The target is the bacterial crossover junction endodeoxyribonuclease RuvC.

Target sequence: MPNSRLILGIDPGTALVGWGVVCQQGNKLSLRAVGCIKNTPQMPQSERLLRIYEQTTKILAEYKPDVAAVEKLFFTKNITTGMSVSQARGVILLTLIQSGIKLAEYGPEQVKLSVCGYGRADKKQVQTMVKRLLGLKEIVKPDDAADALATAICHAQSSILDRVKIKKKN

Starting minibinder sequence: QYPGFTPEVAYDLFAAIVRSALADGLSDEERLEIAATGEGYLLAYFFANPRLKEEDPELARRFDELLAEVERRVEELAQ

Folding the sequences together gives this model.
Amino acid sequence: MPNSRLILGIDPGTALVGWGVVCQQGNKLSLRAVGCIKNTPQMPQSERLLRIYEQTTKILAEYKPDVAAVEKLFFTKNITTGMSVSQARGVILLTLIQSGIKLAEYGPEQVKLSVCGYGRADKKQVQTMVKRLLGLKEIVKPDDAADALATAICHAQSSILDRVKIKKKN
Amino acid sequence: QYPGFTPEVAYDLFAAIVRSALADGLSDEERLEIAATGEGYLLAYFFANPRLKEEDPELARRFDELLAEVERRVEELAQ
Repeated sequence: MPNSRLILGIDPGTALVGWGVVCQQGNKLSLRAVGCIKNTPQMPQSERLLRIYEQTTKILAEYKPDVAAVEKLFFTKNITTGMSVSQARGVILLTLIQSGIKLAEYGPEQVKLSVCGYGRADKKQVQTMVKRLLGLKEIVKPDDAADALATAICHAQSSILDRVKIKKKN
Repeated sequence: QYPGFTPEVAYDLFAAIVRSALADGLSDEERLEIAATGEGYLLAYFFANPRLKEEDPELARRFDELLAEVERRVEELAQ
């Protein structure tokens, strides 16, 4: 079989952190796992951040992905929400870095272009393409998990293109 | 733990993030994003190294100083 690898996608949030593991085997993509880290509204931010660290660590230990793909942080006008998401993103990124897992970051238009072929695709278009590309029977829910998978697929599509370019030159 | 992520590399990364959040020419929203991300980095380092104060109190003190500076900046930007 061609080389296979596991790509972890993570979509930072404070109430929900979406994540998904995609198996890439040659040009074929399949879903290995998907879920969310759920925090309650009553949980103080410091406890949410610790839980995000612990759950991310467990995901890494269980799946041992070859690479993690994370969406580049996007400016938000809600200062309180932006602060909380940025803190969570920082916890996730350092946890990945300390684990020695390769990190790839993608812009939101880049993710949409890779998954849908269209940089301004809407949320439903992305969700539909995630389902199709992974051969799923149902739309992935919640939205945060689908977004995480979209980012992982974006990474997979980028590396497929690089492999094809290298072979053509030889 | 990744062998190339030494305490010295970690400190340099965290200090660079603090400096970046203070740079001129950024919007307050950009500064808050950078500072809050840096706070998350520092917290994750402490989560991963729960015995840091016992094993390397000088390094723990230096990281605590960076964290306090970041927390001050986040509070200022969030108002």

Every structure and every change in binding here comes from computation, not from measurement.

The first candidate is A36L, in the binder's second helix. On this prediction, the edit would make binding far weaker. The small A36 rests against the target's M83 and S86, and with leucine there the binder has no reliable placement. The space probably fits a methyl group and little more.

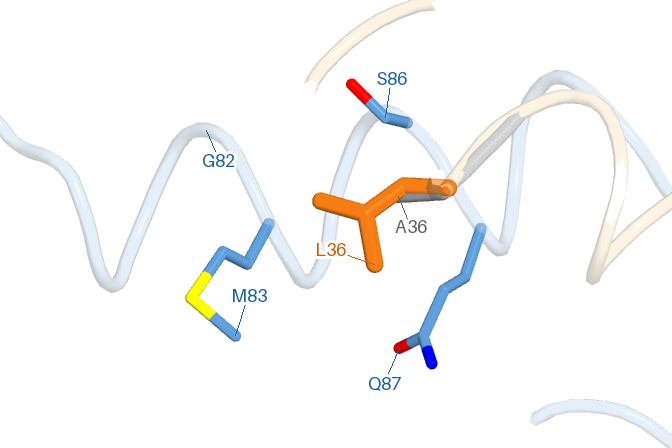
A36L beside target M83, S86 and Q87, with the old side chain in gray, the new one in orange and target residues in blue. Throughout, dashed lines are the polar contacts of just the one model drawn; a bond that most other predictions lack is treated as absent in the text.

The L32E variant, a turn earlier on that helix, is one to drop: it is predicted to bind far worse than the parent sequence. L32 lies against the target's I79 and M83, and glutamate leaves the binding arrangement uncertain. Pressing a charge against two hydrophobic side chains is likely costly.

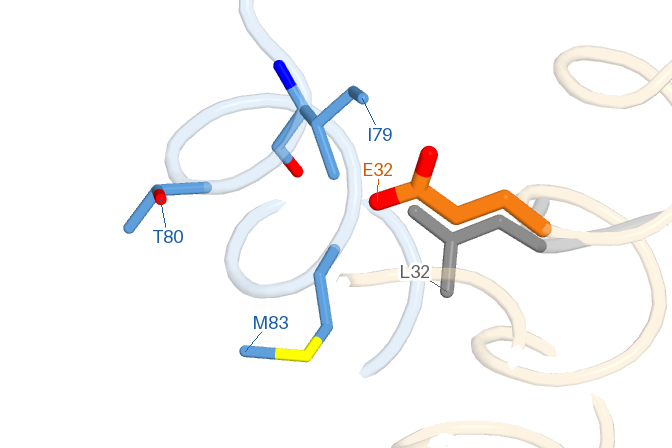
L32E, overlaid on the parent sequence's pose, near target I79, T80 and M83.

Variant L32R behaves in the prediction as a badly compromised binder. Leucine's contacts with target I79 and M83 again give way to an unsettled complex. Since both charges fare poorly, this patch seems to prefer a nonpolar partner.

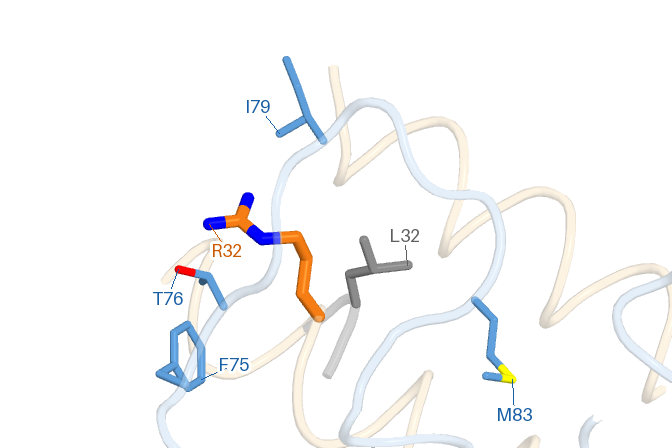
L32R with target F75, T76, I79 and M83.

The short version for G40S, midway along the second helix: likely much worse binding. G40 only grazes the target's Q87, G90 and V91, yet the serine variant finds no convincing fit. Having no side chain may be what lets glycine sit so near the target helix.

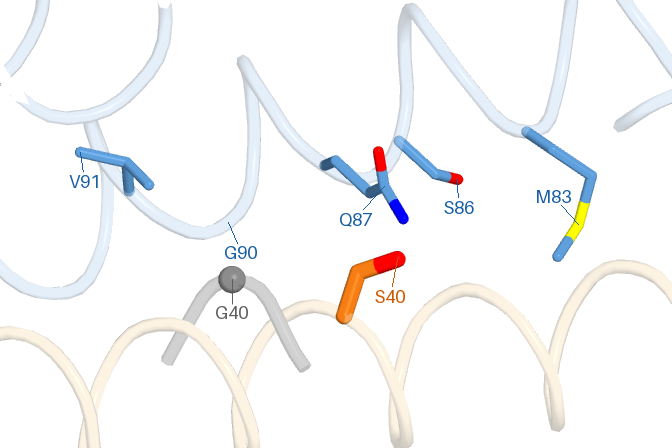
G40S facing target Q87, G90 and V91.

As a result of A35L and Y45F, both in the second helix, predicted affinity falls. Position 35 makes no lasting target contact with either side chain. Y45 leans on the target's L94, whereas phenylalanine, lacking the hydroxyl, only brushes L94 and Q98. That looser packing could matter, but the two edits cannot be judged separately here.

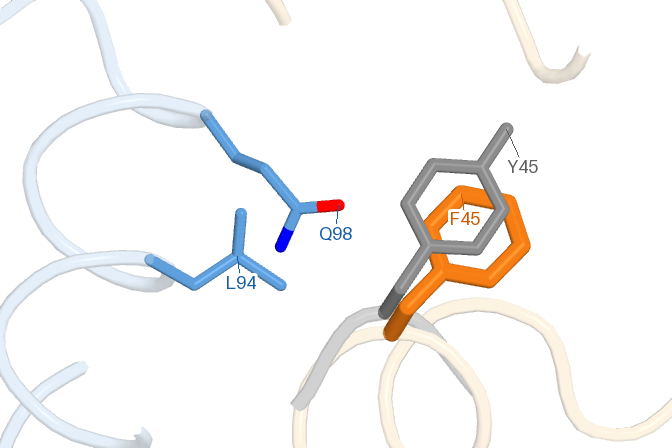
Y45F next to target L94 and Q98.

With Q1S and G40Y, the modelled binder appears to hold the target far less tightly. Q1, at the start of the binder's opening loop, only skims target Q98, and the variant cannot be placed with confidence. Given the serine result, a tyrosine ring crowding target G90 and V91 is the likelier cause, though Q1S may contribute.

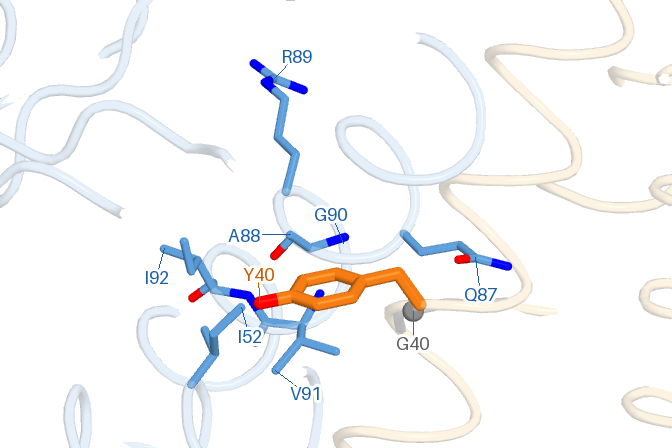
G40Y, overlaid on the parent sequence's pose, among target Q87, G90 and V91.

Next come Y2H in the opening loop and T37I in the second helix. On this prediction, the pair would make binding much weaker. In the parent sequence, Y2 sits against target G100, while T37 lightly touches target L73, S86, Q87 and G90. The variant has no dependable bound structure, so the contacts cannot say which edit is responsible.

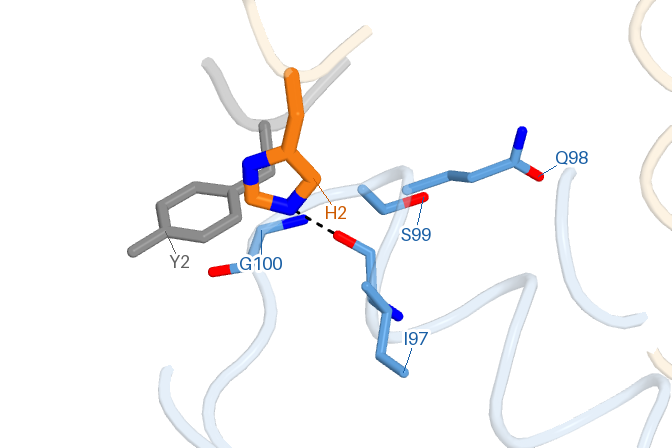
Y2H near target I97, Q98, S99 and G100.

The F47I variant, late in the second helix, is a drop, with far worse computed binding. F47 nestles against the target's L49, L50 and Y53, and with isoleucine no clear docking emerges. Isoleucine is hydrophobic too, which suggests that this patch needs the reach or flat face of a ring.

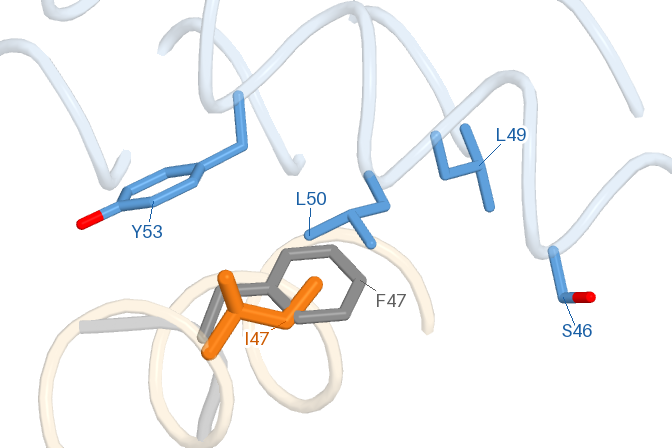
F47I, overlaid on the parent sequence's pose, with target L49, L50 and Y53.

The variant carrying E29Q and F47W behaves as an improved binder in the prediction, and it becomes the parent sequence. W47 keeps the contacts with target L49, L50 and Y53 and also reaches V91. Early in the second helix, position 29 loses its charge and shifts from target F75 to I79. Elsewhere, binder E33 gains a hydrogen bond to the backbone of target T76 and contact with G82, while binder Y45 picks up target Q98. The larger ring plausibly fills its patch better, but neither edit can take the credit alone.

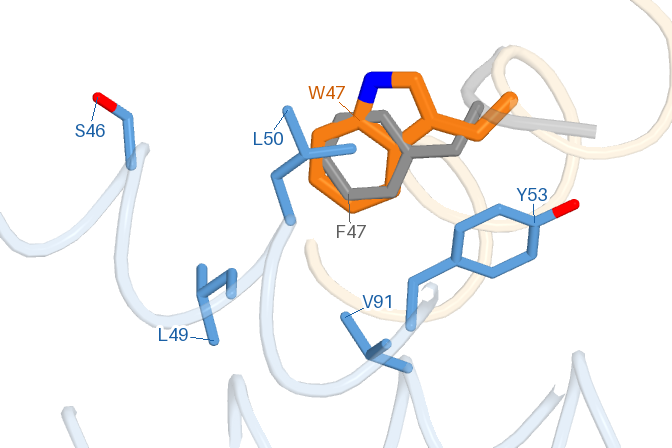
F47W with target L49, L50, Y53 and V91.

The short version for T37E: likely better binding, so the edit is carried forward. Threonine makes only glancing contacts here, whereas glutamate lies against the target's S86 and forms a salt bridge with R89. The longer, negatively charged side chain seems well suited to reaching that arginine.

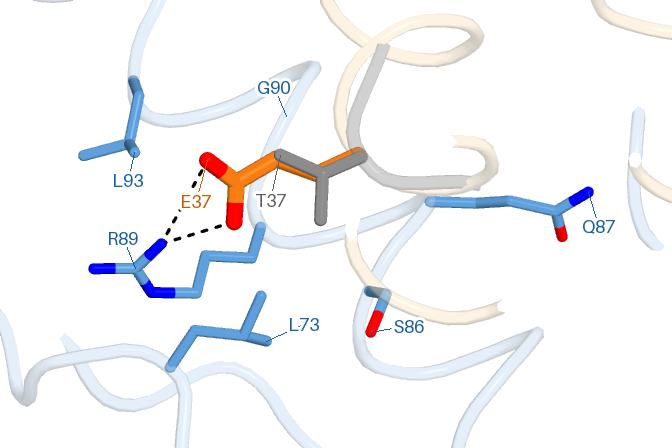
T37E among target L73, S86, R89 and L93.

As a result of E37W, a great deal of predicted affinity is lost. Tryptophan meets the target's L93 but gives up both the S86 contact and the salt bridge to R89. Hydrophobic bulk is apparently a poor substitute for the charge pair, and E37 stays.

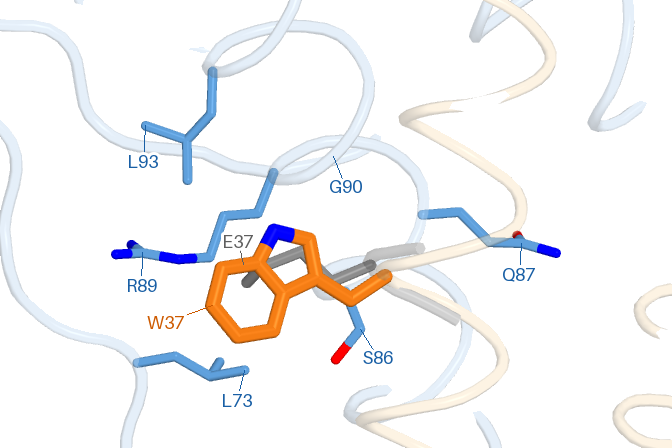
E37W among target L73, S86, R89 and L93.

With L32I, the binder is expected to bind less tightly than the parent sequence. Both isomers contact the target's I79 and M83, so the contacts alone don't explain the decline. Isoleucine branches closer to the backbone, which may suit this helical position less well.

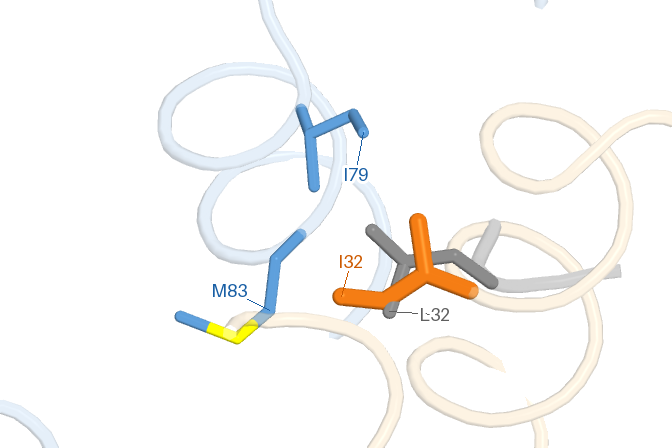
L32I beside target I79 and M83.

On this prediction, Y45F and F46Y together would leave binding about the same, and the parent sequence stands. Position 45 slips from firm to faint contact with target L94 and Q98, while its helix neighbour 46 has no consistent target contact either way. The Y45 hydroxyl therefore looks dispensable in this setting, a reason for caution in blaming Y45F for the earlier loss alongside A35L.

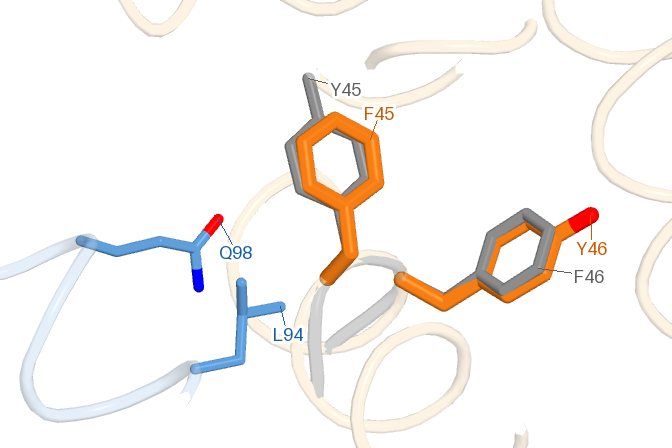
Y45F and F46Y, with target L94 and Q98.

The A48P variant is one to discard, as it is predicted to bind far worse. Proline still touches the target's Y53, as alanine does, but binder Y45 loses its contact with target Q98. Proline restricts the backbone and has no amide hydrogen to donate, so it may distort this part of the second helix, right beside W47.

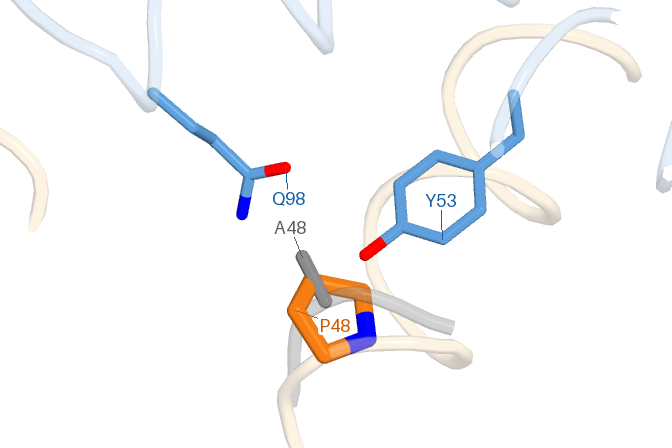
A48P with target Y53 and Q98.

The candidate combining E33F and Y41F behaves as a greatly improved binder in the prediction, and both edits join the parent sequence. E33 contacts the target's F75 and G82 and hydrogen bonds with T76. Phenylalanine trades those bonds for broader packing across F75, T76, I79, G82 and M83, where a target loop meets a helix. Two turns along the binder, F41 keeps tyrosine's contacts with target G90, L93 and L94.

The surroundings adjust too. Binder Y2 gains a backbone-to-backbone hydrogen bond with target Q98 and contact with S99, and binder F5 gains target I97. Meanwhile, binder F14 lets go of target L94, and binder L32 of target I79 and M83. A ring covering a largely nonpolar patch makes F33 the tempting explanation, although neither edit is tested alone.

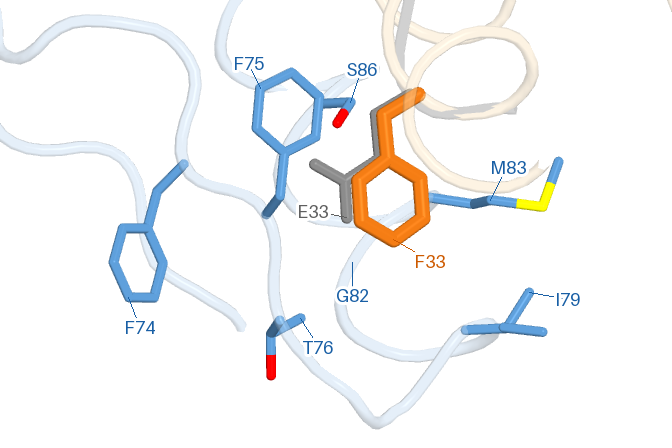
E33F with target F75, T76, I79, G82 and M83.

The short version for Q1M with G40E: likely far worse binding. In the parent sequence, Q1 now touches and hydrogen bonds with target Q98, and G40 still just skirts target Q87, G90 and V91. The variant has no well-defined bound position. Methionine gives up glutamine's polar group, and glutamate probably forces bulk and charge into a narrow gap, so either could hurt.

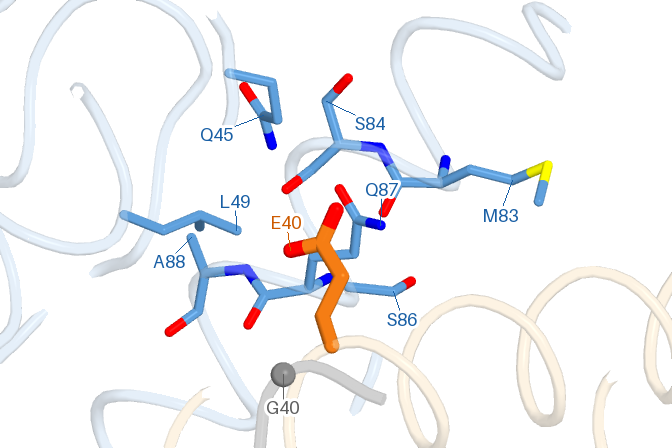
G40E, overlaid on the parent sequence's pose, near target M83, S86 and Q87.

The best design overall is the one reached with E33F and Y41F, which also carries E29Q, T37E and F47W. It is predicted to bind far better than the starting sequence, with a confidently modelled interface.

Final sequence: QYPGFTPEVAYDLFAAIVRSALADGLSDQERLFIAAEGEGFLLAYFWANPRLKEEDPELARRFDELLAEVERRVEELAQ

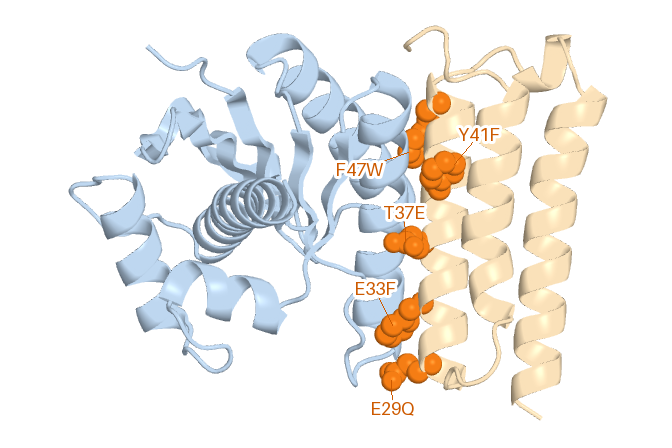
The whole final complex, with the target in pale blue, the binder in pale orange and the side chains that differ from the start as orange spheres.

Against RuvC, the predictions favor a binder helix with aromatic side chains toward both ends: phenylalanine at 33 against the target patch around F75, I79 and M83, and tryptophan at 47 against target L49, L50 and Y53. Each arrives with a second edit, so its individual share is uncertain. Between them, binder F41, A44 and Y45 gather around target L94, helped by F5 from the opening loop.

Polar groups are favored where they have partners, most clearly glutamate at 37 opposite target R89. In the final model, binder E39 also hydrogen bonds with target Q87, binder Q29 with the backbone of target T76 and K77, and binder Q1 and Y2 with target Q98.

Where the helices run close, the predictions favor staying small, with alanine at 36 and glycine at 40. Leucine is preferred at 32 over every alternative tried, though all those comparisons precede F33. The things to avoid are a charge at 32, bulk at 36, a side chain at 40, tryptophan in place of the salt bridge at 37, a shorter aliphatic residue at 47 and proline at 48.